Mutational series of a nanobody designed against MoaE

The target was molybdenum cofactor biosynthesis protein MoaE.

Target sequence: MDRIGLTGVQDTPLDTAAIADSIRNDAAGALVVFEGIVRNHDAGRGVTGIEYSCHPSAAEVVADVAAEVAERHPECRVAVVHRVGELAIGELAMVAVVASPHRSASFAAISDVVDTIKDKLPVWKRQLFTDGTDEWVGSA

Starting nanobody, numbered sequentially: QLQLVESGGGLVQAGGSLRLSCTASGSVRSIGWFRQGPGKEREFVAYIFLKSGDIYYADSVKGRFTISRDNAKNTLYLQMNSLKSEDTAVYYCAAGGYSEDGYFVWGKGTRVTVSS

Co-folded model of the target and the binder:
Amino acid sequence: MDRIGLTGVQDTPLDTAAIADSIRNDAAGALVVFEGIVRNHDAGRGVTGIEYSCHPSAAEVVADVAAEVAERHPECRVAVVHRVGELAIGELAMVAVVASPHRSASFAAISDVVDTIKDKLPVWKRQLFTDGTDEWVGSA
Amino acid sequence: QLQLVESGGGLVQAGGSLRLSCTASGSVRSIGWFRQGPGKEREFVAYIFLKSGDIYYADSVKGRFTISRDNAKNTLYLQMNSLKSEDTAVYYCAAGGYSEDGYFVWGKGTRVTVSS
């Protein structure tokens, strides 16, 4: 399907501009970016970092999610990349980008990507806290 | 508050079988099992995404462990066959998708000891 840009997982920092460029075209009137960012706010406990692990099939699952969403949204081009490994506060855990001729289609598709990732992607994260404790948390 | 209650742990001979249960007090998006052996970090064992039905296993348990569920009882099972001493661990049930923050809800764990 030629409406799919970059997909998969990587253990290096995500490049939002490169991911967006993988689906940008002359017909796209609306390009929408979602960045999942590591943040520091959990339950009054500071977070120093996050480690993502994944099932070996995770890259294929991300590609399948992009294809499924593009199928449901025929006007849209879709790119999705998830980060694995160790991330600091402020680093990007996931980048999703959709482009289409129309803003409403792009908003619907980006929401669908994020929801479908939460329903399907076998990644797991562990938060590290300022008090030296850690805690496994769910998938993105 | 979502709560997860594990049961079914115990002492079993190598080569034997055991079935763990995890009952959830409410709806979850995905649910599965992690374990922590003596002197080891907690590790993934098996996980199911409830909407799609997709199931994932760690390579170390594939073919020996089977996840299943009883939706009427809101209960997840882990059937563990051909147990080995390296399967000795505290087994934790973990559920995802309960909150927007992406936190797992964890059970207290159930201990499995595999004797040779």

All structures and outcomes reflect a prediction model's view of the interface, not laboratory measurements.

1. With F to S at position 49, the baseline (initially the starting design) was predicted to remain by far the better binder. Binder F49 had rested against target D119, K120, L121 and P122, whereas the variant could not be placed reliably. Serine was probably too small and polar to cover this stretch.

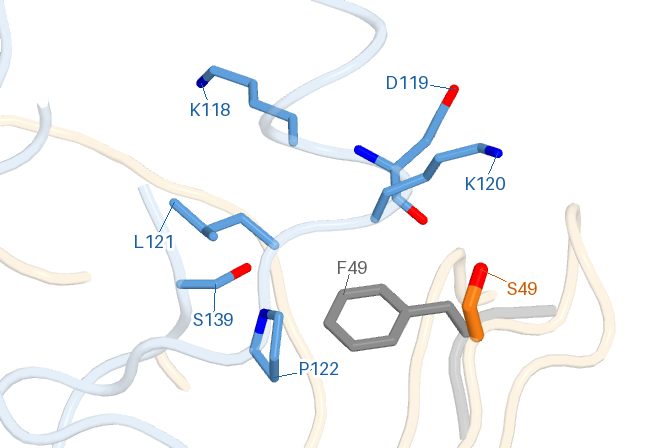
F to S at position 49, overlaid on the earlier pose near target D119 to P122, with the old side chain gray, the new one orange and target residues blue. Here and below, any dashes link polar atoms that lie close in one sampled model; the text follows the consensus of the predictions, so the two can differ.

2. Once Y to L at position 56 was introduced, the nanobody was expected to grip far more loosely than the baseline. The tyrosine had lain against target H55 and P122, and leucine yielded no dependable pose. A flat ring may suit these cyclic side chains better.

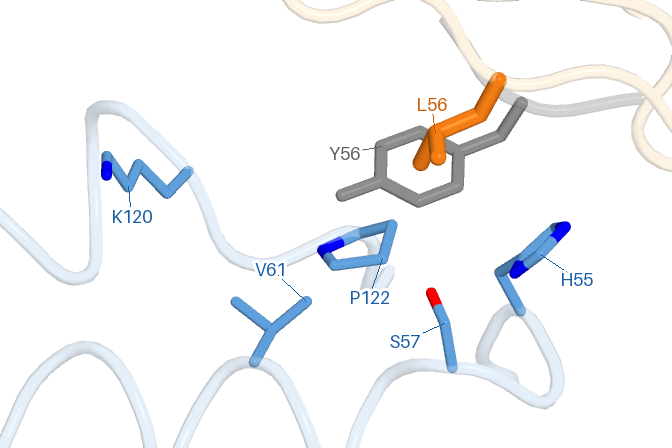
Y to L at position 56, near target H55 and P122.

3. The mutations were R to D at position 29 and D to W at position 101. Predicted affinity worsened greatly. Binder R29 and D101 had formed salt bridges with target D119 and R39, respectively, and the variant's placement was uncertain. Charge repulsion at position 29 or crowding at 101 could have been responsible.

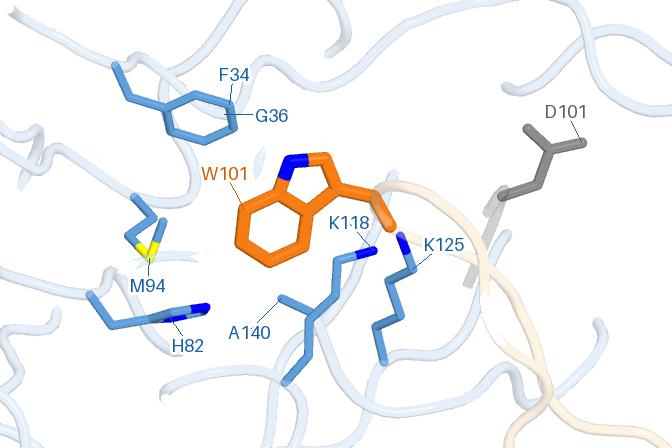
D to W at position 101, overlaid on the earlier pose near target K118 and K125.

4. With G to I at position 102, the baseline was roughly matched in predicted binding, and was retained. The glycine had shared a backbone hydrogen bond with target G138, while isoleucine made no consistent contact. That bond therefore appeared dispensable.

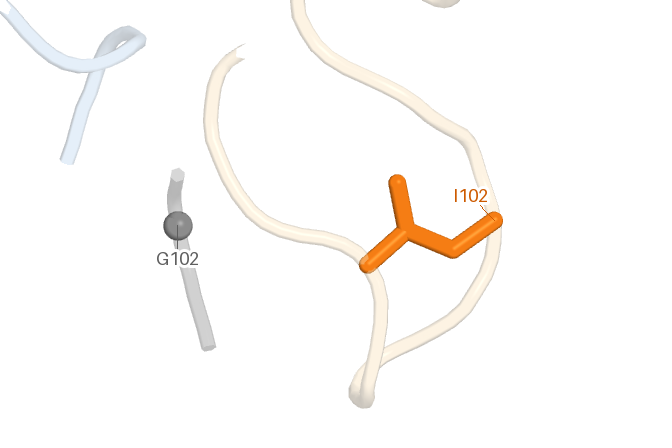
G to I at position 102, with the old binder overlaid on the new pose and no target residue close enough to draw.

5. Once F to L at position 104 was made, the modelled grip tightened, and this variant became the baseline. Phenylalanine had contacted target W124, W136, V137 and G138, but leucine kept only G138. The salt bridge from binder D101 to target R39 also disappeared. These losses did not explain the improvement.

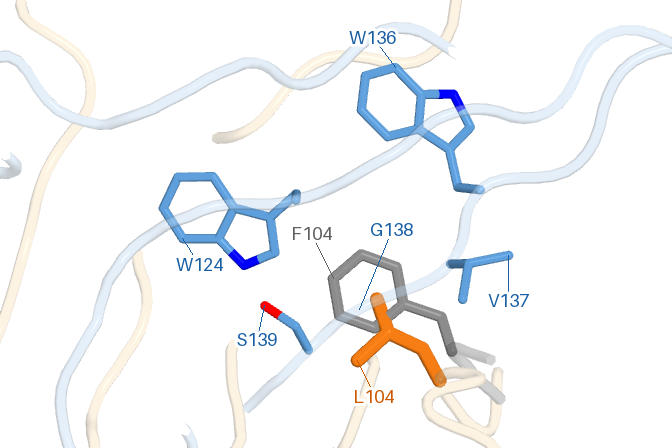
F to L at position 104, near target W124 and W136 to S139.

6. This variant combined K to P at position 51 with E to D at position 100. Computed affinity fell sharply. In the baseline, these residues had only grazed target D119 and K118, respectively, yet the variant had no credible pose. Proline may have distorted its loop, although the shorter acid could also have contributed.

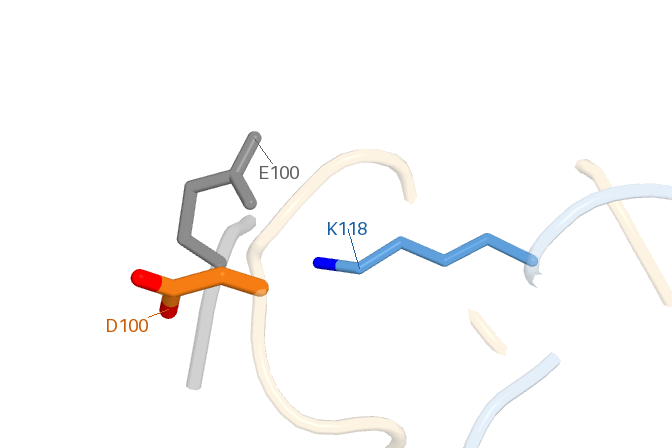
E to D at position 100, overlaid on the earlier pose near target K118.

7. With Y to I at position 56 and Y to S at position 103, the baseline remained the better predicted binder. Binder I56 kept contact with target H55 and P122 and added W124. Binder Y103 had leaned on target H41 and V137 and hydrogen-bonded to Q127, whereas serine only brushed K125 and S139. Elsewhere, binder R29 approached the like-charged target K118. The lost packing or this repulsion may have outweighed a new backbone hydrogen bond between binder L104 and target G138.

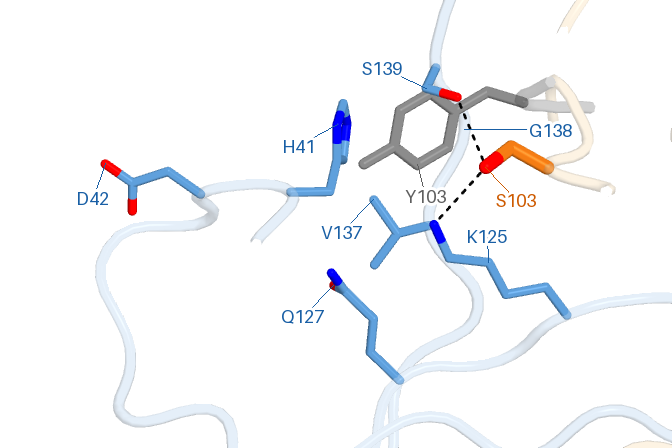
Y to S at position 103, near target H41, K125, Q127 and V137.

8. Once D to G at position 54 and G to I at position 96 were introduced, the nanobody was predicted to hold the target more tightly, and both entered the baseline. Binder D54 had scarcely reached target K120, and neither new residue made a stable contact. However, binder K51 now packed against target D119, while binder S52 and Y56 hydrogen-bonded to the backbones of target D119 and K120, respectively. The benefit was plausibly indirect, through repositioning of this loop, and could not be assigned to either mutation.

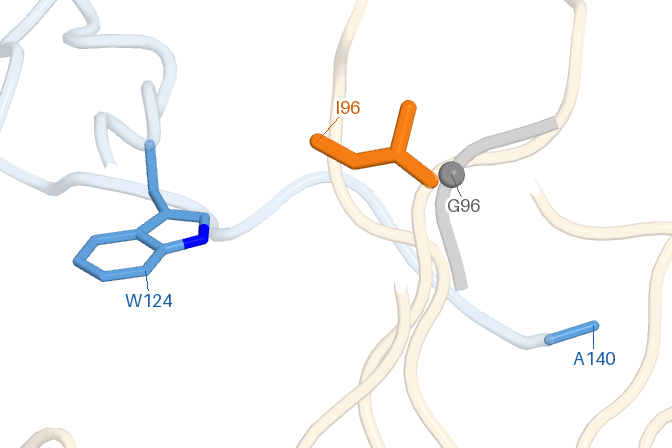
G to I at position 96, near target W124 and A140.

9. The mutations were Y to V at position 47 and S to N at position 52. Predicted affinity dropped steeply. Valine still contacted target W124, as tyrosine had. Serine had bonded to the target D119 backbone and packed against K120, whereas asparagine made a backbone hydrogen bond to K120. Also lost were binder K51's salt bridge to target D119, binder Y56's bond to target K120 and binder D101's packing against target H41. Either mutation might have unsettled this network.

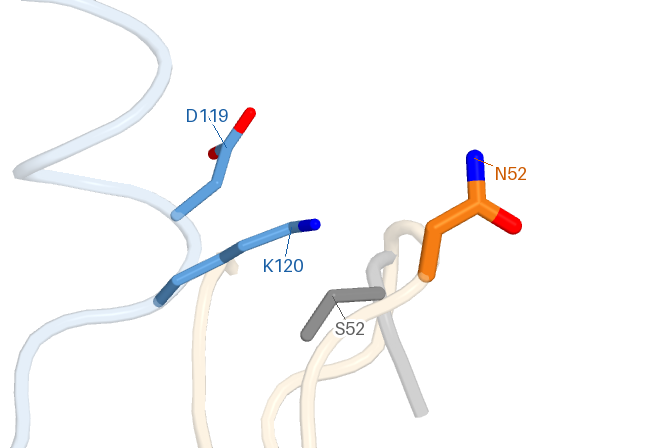
S to N at position 52, near target D119 and K120.

10. With Y to F at position 56, L to G at position 104 and V to S at position 105, the baseline was computed to be much the stronger binder. Binder Y56 had contacted target H55, V61 and P122 and bonded to the K120 backbone. Binder L104 had covered target W124 and W136, while V105 skimmed target G138 and S139. No reliable pose emerged, perhaps because a hydroxyl and hydrophobic bulk were removed together.

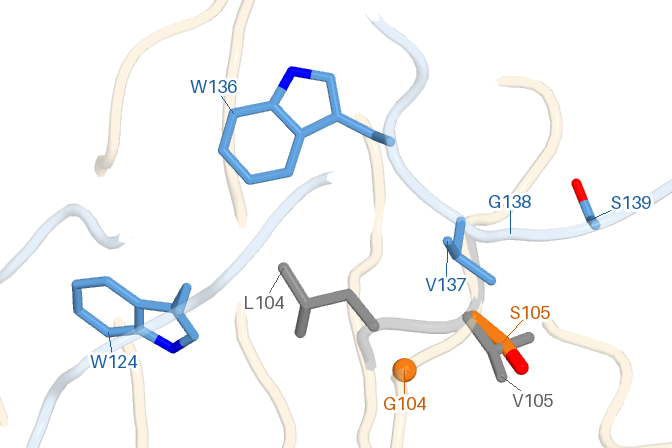
L to G at position 104 and V to S at position 105, overlaid on the earlier pose near target W124 and W136 to S139.

11. Once F to W at position 49, D to P at position 101 and Y to K at position 103 were made, the expected grip was far looser, and the pose was unresolved. Tryptophan may have been too large for the site on target D119 to P122. Proline could not reproduce the aspartate's salt bridge to target R39 or hydrogen bond to H41. Lysine lacked the ring that had met target H41, K125, Q127 and V137. These effects were not separated.

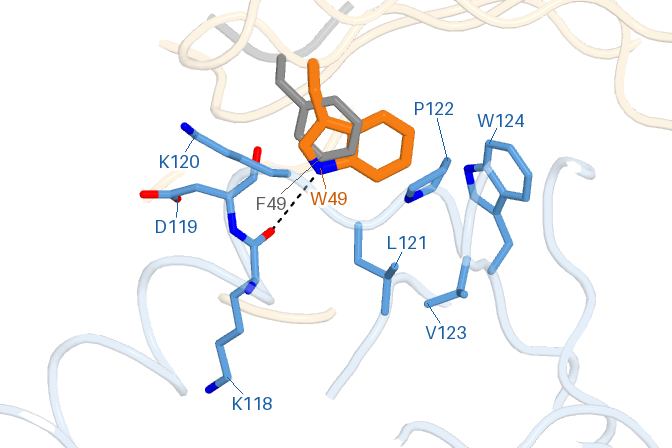
F to W at position 49, near target K118 to W124.

12. The sole mutation was F to D at position 49. Modelled affinity worsened greatly, and packing against target D119 to P122 gave way to an uncertain pose. As with serine, losing the hydrophobic ring was the likely cause, possibly compounded by repulsion from target D119.

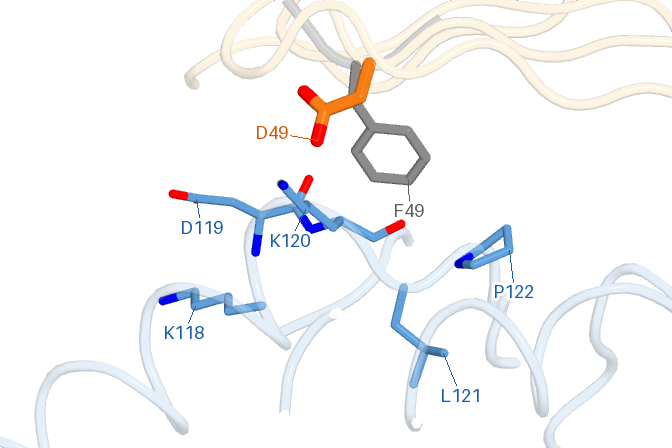
F to D at position 49, near target K118 to P122.

13. With Y to H at position 47 and V to A at position 105, the variant about equalled the baseline as a predicted binder and was not adopted. Histidine preserved the contact with target W124. Valine had only lightly touched target G138 and S139, and alanine still brushed G138, so little packing seemed to be at stake.

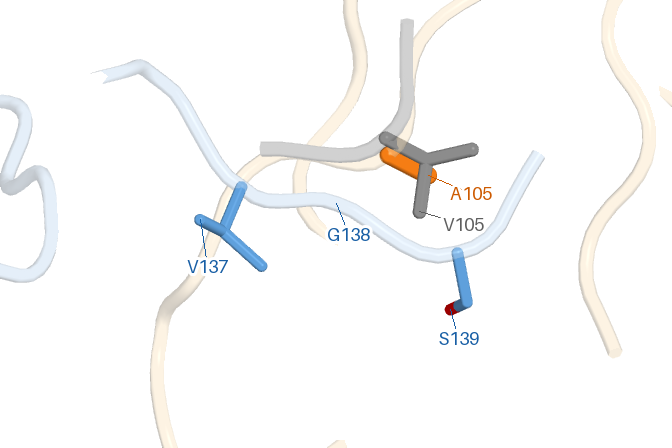
V to A at position 105, near target V137 to S139.

14. Once I to V at position 96, Y to R at position 103 and L to F at position 104 were introduced, the predicted grip was far tighter, and all were carried forward. Binder V96 grazed target S139, where isoleucine had lacked a lasting contact. Binder R103 kept the packing against target H41 and V137, gave up K125 and hydrogen-bonded to Q127. The restored F104 left target W124, kept W136 and added V137 and G138, with a backbone hydrogen bond to V137. Among other shifts, binder R29 bonded to the target D115 backbone, binder F34 moved from target W124 to W136, and binder S52 lost its bond to target D119. Because leucine had been preferred in variant 5, the value of F104 may have depended on its neighbours.

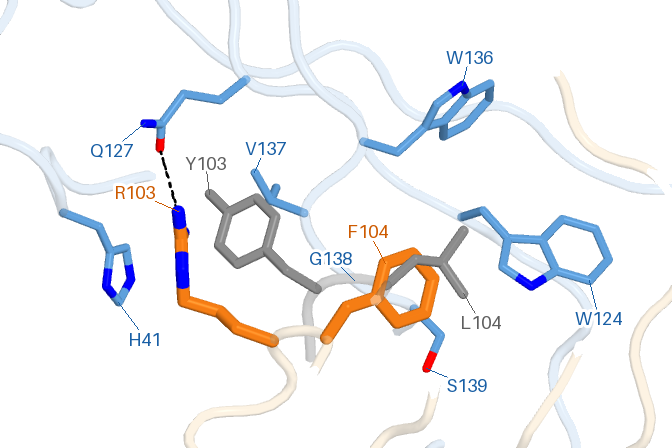
Y to R at position 103 and L to F at position 104, near target H41, Q127, W136 and V137.

15. This variant carried G to N at position 54, V to I at position 96 and R to Y at position 103. Predicted affinity declined. Binder N54 just reached target K120, I96 made no persistent contact, and Y103 traded the hydrogen bond to target Q127 for packing against K125. Binder S52 and Y56 gained bonds to the target backbone, but binder F49 and Y56 lost target W124, and binder R29 lost target D115. These losses may have dominated, although no single cause was isolated.

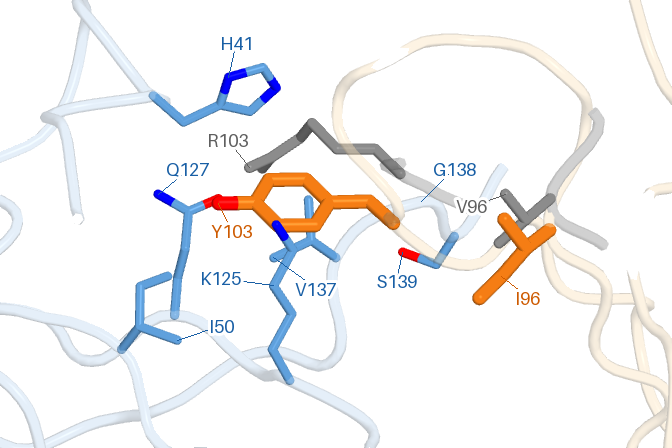
R to Y at position 103 and V to I at position 96, near target H41, K125, Q127 and S139.

16. With R to Q at position 103, the baseline was approximately matched in computed binding and stayed in place. Arginine's packing against target H41 and V137 and its bond to Q127 were replaced by glancing contacts with R39, V137 and G138. Neither its charge nor that bond appeared essential.

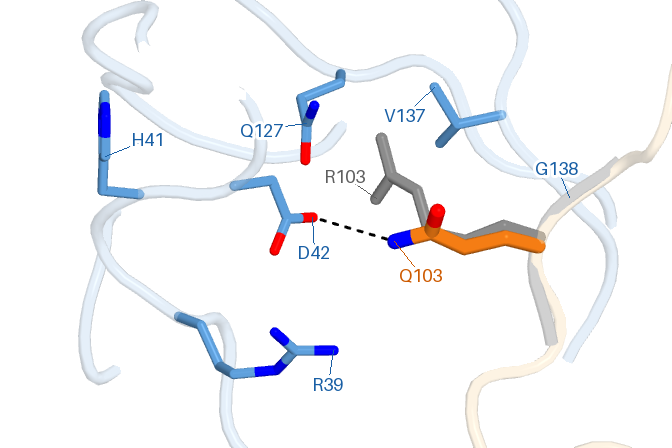
R to Q at position 103, near target R39, H41, Q127 and V137.

The best design was variant 14, which had a confidently modelled interface and was predicted to bind far better than the start. Its net mutations were D to G at position 54, G to V at position 96 and Y to R at position 103.

Final sequence: QLQLVESGGGLVQAGGSLRLSCTASGSVRSIGWFRQGPGKEREFVAYIFLKSGGIYYADSVKGRFTISRDNAKNTLYLQMNSLKSEDTAVYYCAAVGYSEDGRFVWGKGTRVTVSS

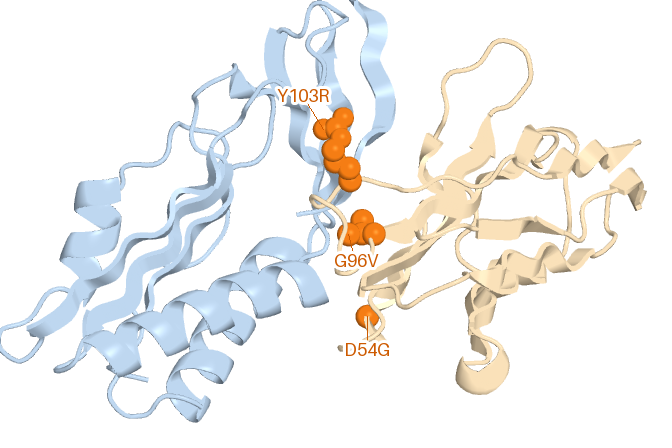
The final complex, with the target pale blue, the binder pale orange and side chains differing from the start as orange spheres.

Overall, the predictions favored aromatic coverage of target H55 and D119 to P122 by binder F49 and Y56. Serine or aspartate at 49 and leucine at 56 were each strongly disfavored alone. Further binder rings met the target tryptophans: F44 and Y47 on W124, and F34, F104 and W106 on W136. Histidine was tolerated at 47, and position 104 suited a large hydrophobic residue, leucine or phenylalanine according to context.

Around this core, the preferred design paired binder R29 and K51 with target D119, and binder D101 with target R39, although that last bridge was not always needed. It kept small residues at 52 and 54, valine at 96 and a long polar side chain at 103, where glutamine served about as well as arginine. Positions 102 and 105 appeared permissive. On evidence from combined mutations only, the predictions argued against charge reversal at 29, proline at 51 or 101, glycine at 104, and valine at 47 together with asparagine at 52.